Scientist: The target is an IS110 family transposase from Erysipelotrichales: MMEGPIISIDVSNGNSHYILFEKNNKKVGGVHKINHDVEGFAHLKTDIKMLSDKVGEEVCVVYEATGVYTRPLQRFLEKNDIKKYIISPLESARKRKEGIHSKKTDKLDPIAISKVYYDRQ

The starting nanobody, numbered sequentially, is: QVQLQESGGGLVQPGGSLRLSCAASGFTIIDFLMGWFRQAPGKEREFVAASIVSSGKTNYADSVKGRFTISTDNAKNTVYLQMNSLNSGDTAVYYCAARKNTLGISREPDRYDYWGQGTQVTVSS

The two are predicted to dock like this:
Amino acid sequence: MMEGPIISIDVSNGNSHYILFEKNNKKVGGVHKINHDVEGFAHLKTDIKMLSDKVGEEVCVVYEATGVYTRPLQRFLEKNDIKKYIISPLESARKRKEGIHSKKTDKLDPIAISKVYYDRQ
Amino acid sequence: QVQLQESGGGLVQPGGSLRLSCAASGFTIIDFLMGWFRQAPGKEREFVAASIVSSGKTNYADSVKGRFTISTDNAKNTVYLQMNSLNSGDTAVYYCAARKNTLGISREPDRYDYWGQGTQVTVSS
């Protein structure tokens, strides 16, 4: 069951926006923005540690598969052995049909991304 | 080569206590996430307790919270599980597990890289 803390990340070209969740429906703080550079990933790592310490459990980083734009994030996560879940195109398409994203951007925002993760069985 | 060796299992009466040990070799536990899991016959391996040894942070399954305590002896490179107020639901094979460097405690068995062979704990009247 998907109950643990996550950081939902909306990955773009060269930058990302993310929201922290302690568990399903329990958002922590607001939206964060980082560039895909040493300083931005250091900030993300700090938020991962803070959230994990607060909940007492390993954080999972959740993001949509967006091709080459995810490579800097994926490299960072793998180098630091950070738990991740990559939302499949099928899961993304199903969520967009639910109308949570009303615009034709083809991308889920961090809140919608979190719901894909937590609604999994 | 990394090895984990559990010991201290046995037969105990309900309400009794038992202390499990996990001696680690091939690595220094201070750099690791150390965990205890258990598996009853016909069931999947389930999380019991874990500690990030360097920070002392711990996490316990709800079913054992308040009854079990994870601890370490860094000089002996050994992790312990003190089990008090045992009941029949605690009967299982107990496994020690380890993973290097983590930003948080994992309750998922597949996140742990190294496993011991297990020690049997049986609680019967």

Colleague: All structures and outcomes here are computed predictions, untested by experiment.

Scientist: How does the nanobody with Asn101Ser + Ser106Asn stack up against our reference, the starting design?

Colleague: Far behind in predicted binding, with no reliable placement on the target. In the reference's CDR3 loop, Ser106 hydrogen-bonds to target Glu58, and Asn101 grazes target Asp81. The larger asparagine may fit poorly at 106.

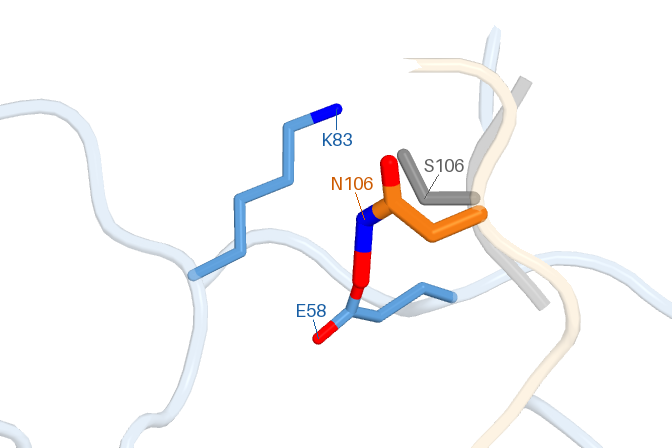
Ser106Asn beside target Glu58 and Lys83, with the old side chain gray, the new orange and target residues blue. Only one of the repeated predictions is pictured each time, with dashes for its possible hydrogen bonds; the text counts only contacts that most of the models share.

Scientist: Does Lys57Arg + Arg111Pro weaken binding?

Colleague: Yes, predicted binding drops sharply, leaving no dependable pose. Binder Arg111 forms salt bridges with target Glu58 and Asp81, hydrogen-bonds to the latter's backbone and rests against target Lys83. Proline offers neither the charge nor the reach.

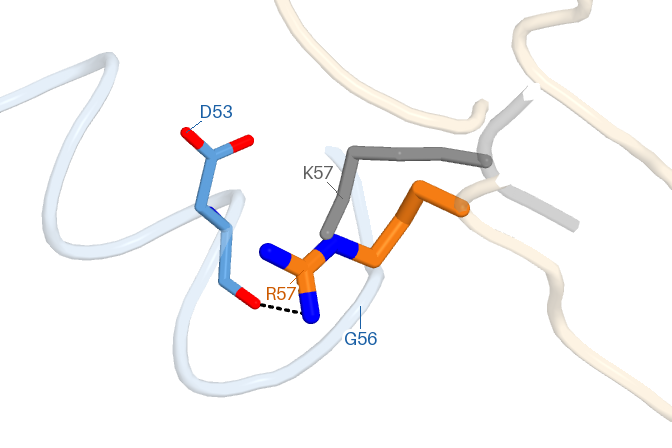
Lys57Arg near target Asp53 and Gly56.

Scientist: Stronger or weaker with Asn101Tyr + Leu103Ala + Arg111Asn?

Colleague: Much weaker, as modelled, and the placement is uncertain. Binder Leu103 nestles against target Lys45, Ile48 and Ile82. Alanine probably underfills that patch, while neutral asparagine cannot replace Arg111's salt bridges.

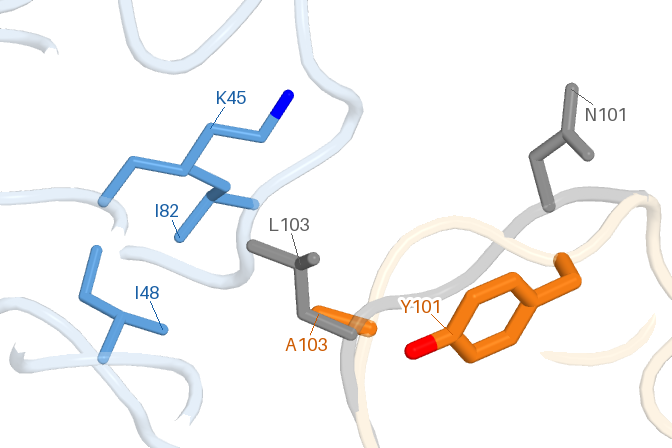
Leu103Ala + Asn101Tyr overlaid on the reference pose, with target Lys45, Ile48 and Ile82.

Scientist: How does Ser54Lys + Lys57Arg compare with the reference?

Colleague: It is predicted to trail badly, with no clear pose. In CDR2, Ser54 makes no lasting contact and Lys57 only brushes target Asp53, so the contacts don't explain this.

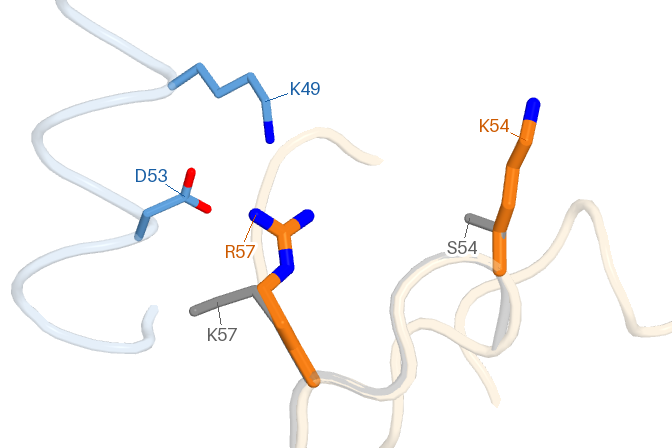
Ser54Lys + Lys57Arg overlaid on the reference pose, with target Lys49 and Asp53.

Scientist: Does Asn59Phe + Arg99Gln + Glu108Asp make a weaker binder?

Colleague: Yes, far weaker in prediction, without a convincing pose. Binder Asn59 hydrogen-bonds to target Gly56's backbone, while Arg99 and Glu108 pair with target Asp81 and Lys83 respectively. Phenylalanine lacks the amide, glutamine lacks the charge and aspartate is shorter, so any could contribute.

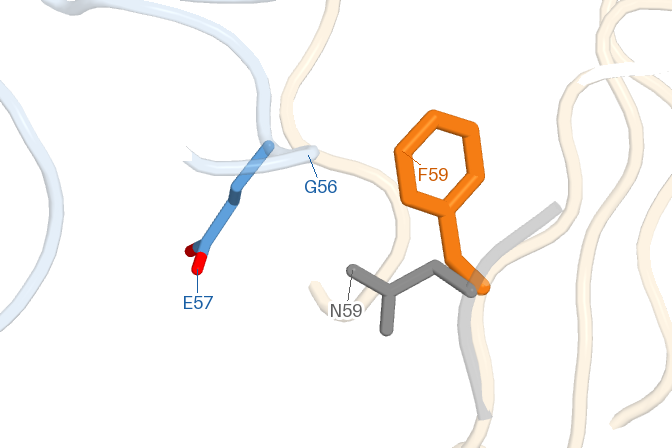
Asn59Phe overlaid on the reference pose, with target Gly56 and Glu57.

Scientist: Which word fits Arg99Asn + Ile105Asn + Arg111Tyr, stronger or weaker?

Colleague: Weaker, by a wide computed margin, with the pose unresolved. Both binder arginines that pair with target Asp81 are gone, a plausible cause. Ile105 bonds backbone to backbone with target Glu58, so its side chain's role is less clear.

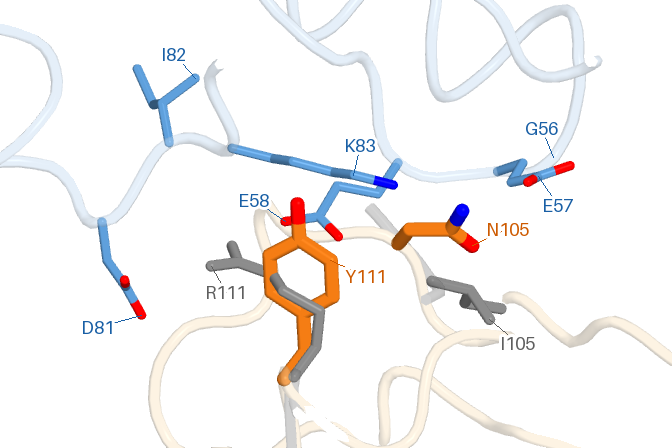
Ile105Asn + Arg111Tyr overlaid on the reference pose, with target Glu58, Asp81 and Lys83.

Scientist: Where does Leu103Tyr + Ile105Pro stand against the reference?

Colleague: Far behind, the prediction says, and it cannot be placed reliably. Tyrosine may crowd the patch around target Ile48. Proline lacks an amide hydrogen and restricts the backbone, possibly disrupting the bond to target Glu58.

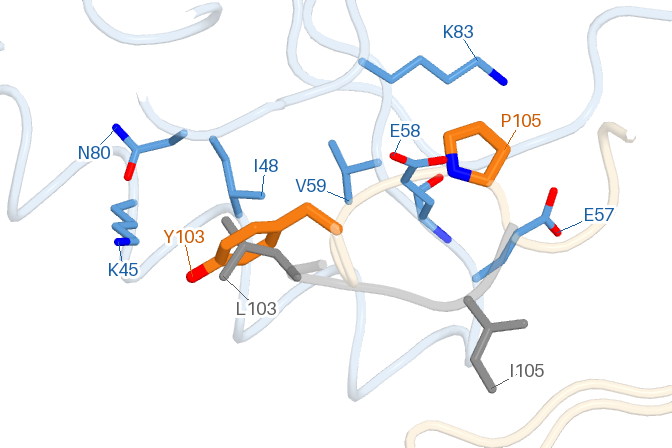
Leu103Tyr + Ile105Pro overlaid on the reference pose, with target Lys45, Ile48 and Glu58.

Scientist: Is binding weaker with Gly104Arg + Ser106Lys + Arg107Asn?

Colleague: Yes, it is expected to be much weaker, with no trustworthy pose. Binder Gly104 skims target Ser52 and Glu58, and Arg107 lies against target Glu57. Long side chains at 104 and 106 may not fit, despite their complementary charge.

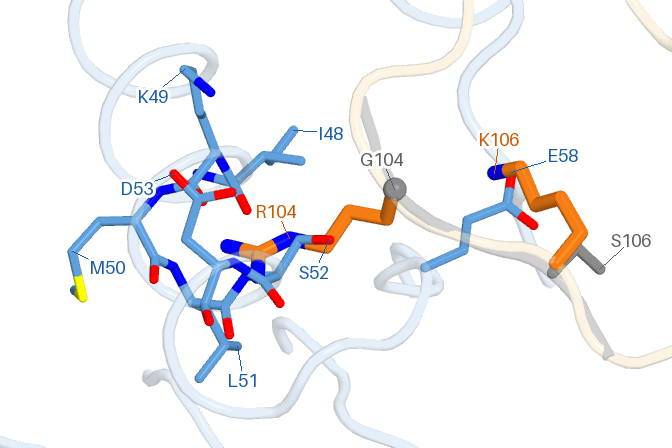
Gly104Arg + Ser106Lys overlaid on the reference pose, with target Ser52, Asp53 and Glu58.

Scientist: Stronger or weaker for Ser106Gly + Glu108Lys?

Colleague: Much weaker in prediction, and no clear pose emerges. Reversing binder Glu108's charge could turn attraction to target Lys83 into repulsion, and glycine may loosen the loop.

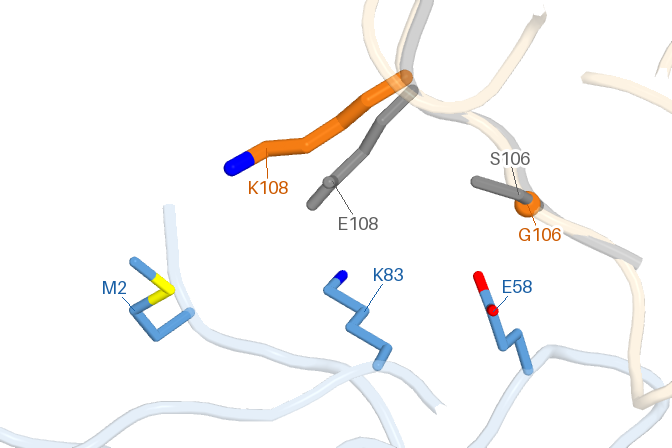
Ser106Gly + Glu108Lys overlaid on the reference pose, with target Glu58 and Lys83.

Scientist: How does Thr102Arg + Leu103Lys + Ser106Val measure up?

Colleague: Far below the reference in modelled binding, with its placement in doubt. Lysine would bring charge against target Ile48 and Ile82, and branched valine may crowd target Glu58. Binder Thr102 has little contact to lose.

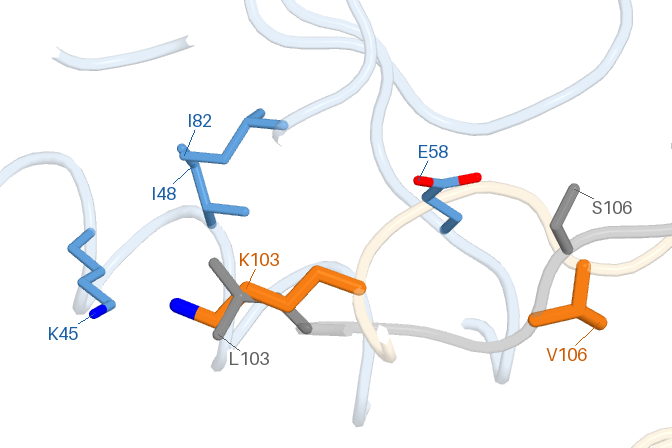
Leu103Lys + Ser106Val overlaid on the reference pose, with target Ile48, Glu58 and Ile82.

Scientist: Does Ser106Ala + Arg107His + Arg111Ile weaken the binder?

Colleague: Yes, predicted binding falls steeply, without a dependable pose. Isoleucine cannot form Arg111's salt bridges, and histidine may not reach target Glu57. This trial cannot separate the swaps' effects.

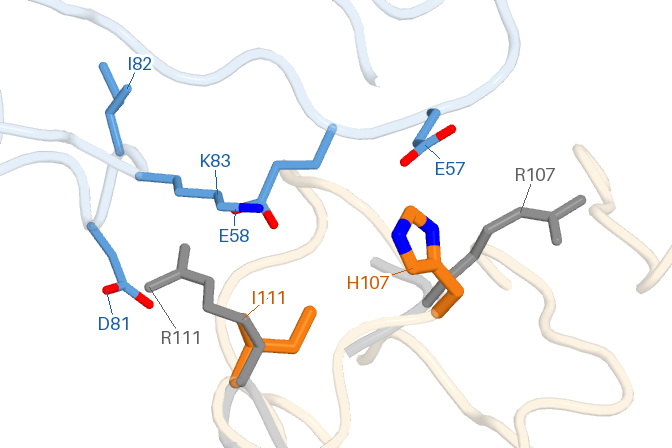
Arg107His + Arg111Ile overlaid on the reference pose, with target Glu57, Glu58 and Asp81.

Scientist: Is Thr102Pro + Ser106Ala stronger or weaker?

Colleague: Stronger, as predicted, and it becomes the reference. Ala106 gives up the hydrogen bond to target Glu58, and Pro102 has no lasting contact. Elsewhere, binder Arg99 gains a hydrogen bond to target Asp81's backbone, though binder Glu108 now sits near the target's like-charged Glu57 and Glu58. Proline may stiffen the loop helpfully, but neither swap is tested alone.

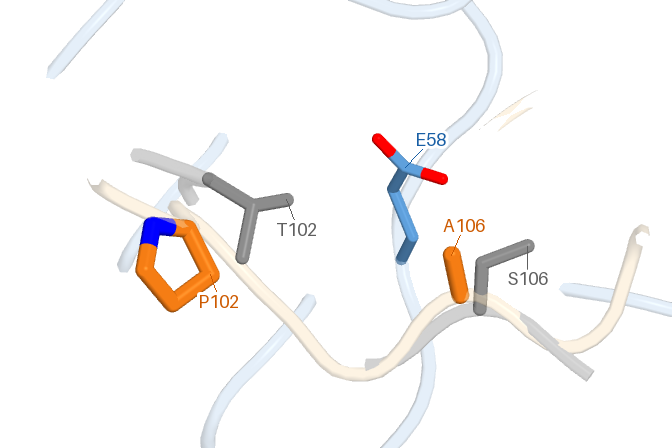
Thr102Pro + Ser106Ala with target Glu58.

Scientist: How does Lys57His + Ile105Thr + Arg111Asn stack up against this reference?

Colleague: Far behind in computed binding, with no settled pose. Losing binder Arg111's bridges to target Glu58 and Asp81 is again a likely cause, though the other swaps may contribute.

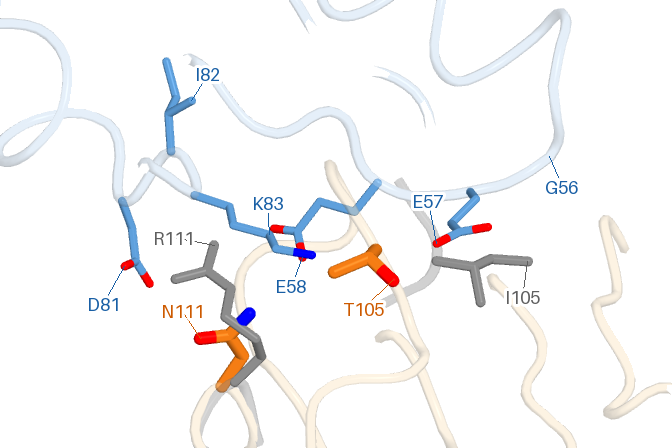
Ile105Thr + Arg111Asn overlaid on the reference pose, with target Glu58, Asp81 and Lys83.

Scientist: Does Gly104His + Ile105Tyr + Ala106Arg reduce binding?

Colleague: Yes, greatly, according to the prediction, and the placement is unclear. This binder stretch runs close along target Glu58, so added bulk could push the bonded backbones apart.

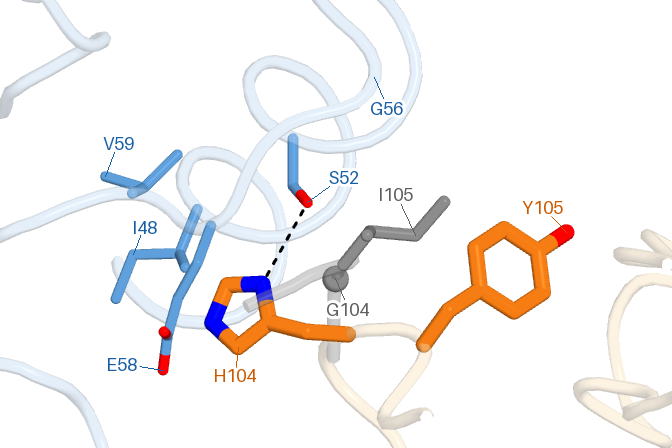
Gly104His + Ile105Tyr near target Ile48, Ser52 and Glu58.

Scientist: Pick a word for Arg107Lys + Arg111Asn: stronger or weaker?

Colleague: Weaker, by a large predicted margin, with no reliable pose. Lysine keeps the positive charge beside target Glu57, so suspicion falls mainly on losing binder Arg111.

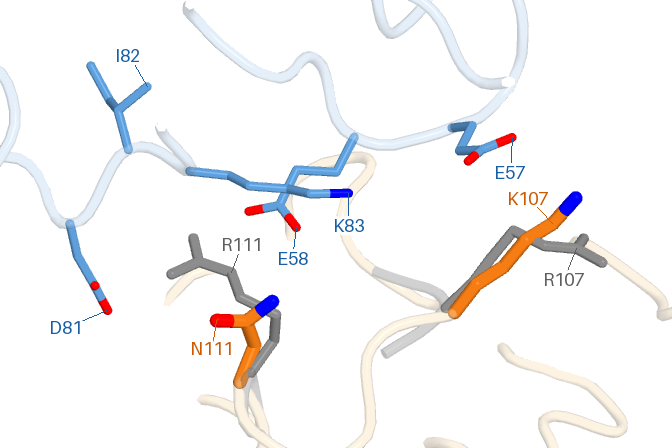
Arg107Lys + Arg111Asn overlaid on the reference pose, with target Glu57, Glu58 and Asp81.

Scientist: Where does Arg99Lys + Leu103Ile + Arg107Lys stand?

Colleague: Ahead in predicted binding, so it becomes the reference. Lys107 still lies against target Glu57 and adds a salt bridge to it. Lys99 keeps the bridge to target Asp81 but loses the backbone hydrogen bond. Ile103 stays on target Ile82, trades target Lys45 for Lys49 and drops leucine's backbone hydrogen bond to target Ser52. The new bridge may help, but the gain belongs to the swaps together.

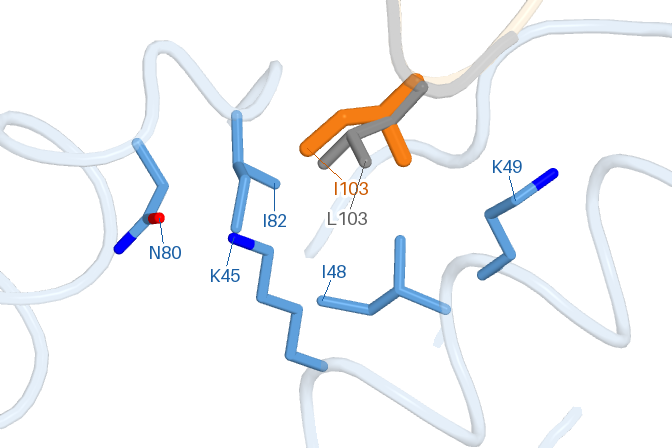
Leu103Ile among target Lys45, Ile48, Lys49 and Ile82.

Scientist: Does Ala106Ser + Glu108Arg make it a weaker binder?

Colleague: Yes, much weaker as modelled. Ser106 regains its hydrogen bond to target Glu58, but Arg108 presses a positive charge against target Lys83, where glutamate forms a salt bridge. That repulsion probably outweighs the recovered bond.

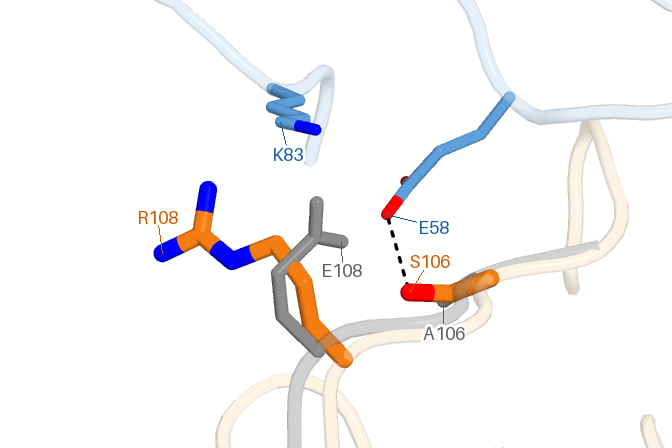
Ala106Ser + Glu108Arg beside target Glu58 and Lys83.

Scientist: Which design is best overall?

Colleague: The one carrying Arg99Lys + Thr102Pro + Leu103Ile + Ser106Ala + Arg107Lys. It is predicted to bind far better than the start, with moderate confidence in its interface: QVQLQESGGGLVQPGGSLRLSCAASGFTIIDFLMGWFRQAPGKEREFVAASIVSSGKTNYADSVKGRFTISTDNAKNTVYLQMNSLNSGDTAVYYCAAKKNPIGIAKEPDRYDYWGQGTQVTVSS

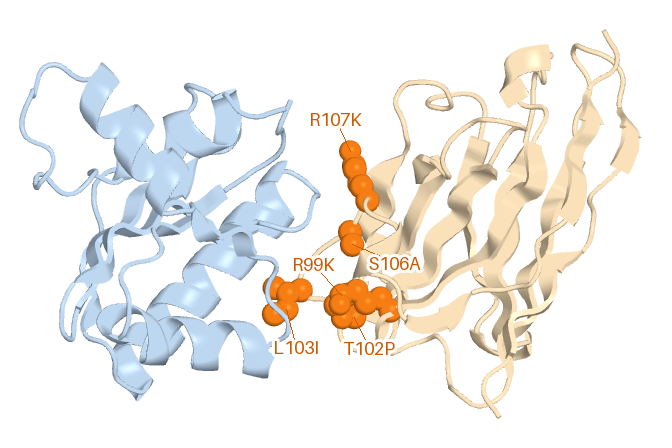
The final complex, with the target pale blue, the binder pale orange and changed side chains as orange spheres.

Scientist: What does this target want from a binder?

Colleague: The predictions favor a CDR3 that matches the charges on the target's loops. Binder Arg111 pairs with target Glu58 and Asp81, Lys99 with target Asp81, Lys107 with target Glu57, and Glu108 with target Lys83. A branched hydrophobic residue at 103 covers target Ile82. Binder Ile105's backbone and Asn59 hydrogen-bond to the target backbone at Glu58 and Gly56 respectively, and proline at 102 is favored together with alanine at 106.

The predictions argue against replacing binder Arg111, making 108 positive, adding bulk at 104 to 106, or putting a tiny, charged or aromatic residue at 103. Every trial combines swaps, so these preferences remain inferences.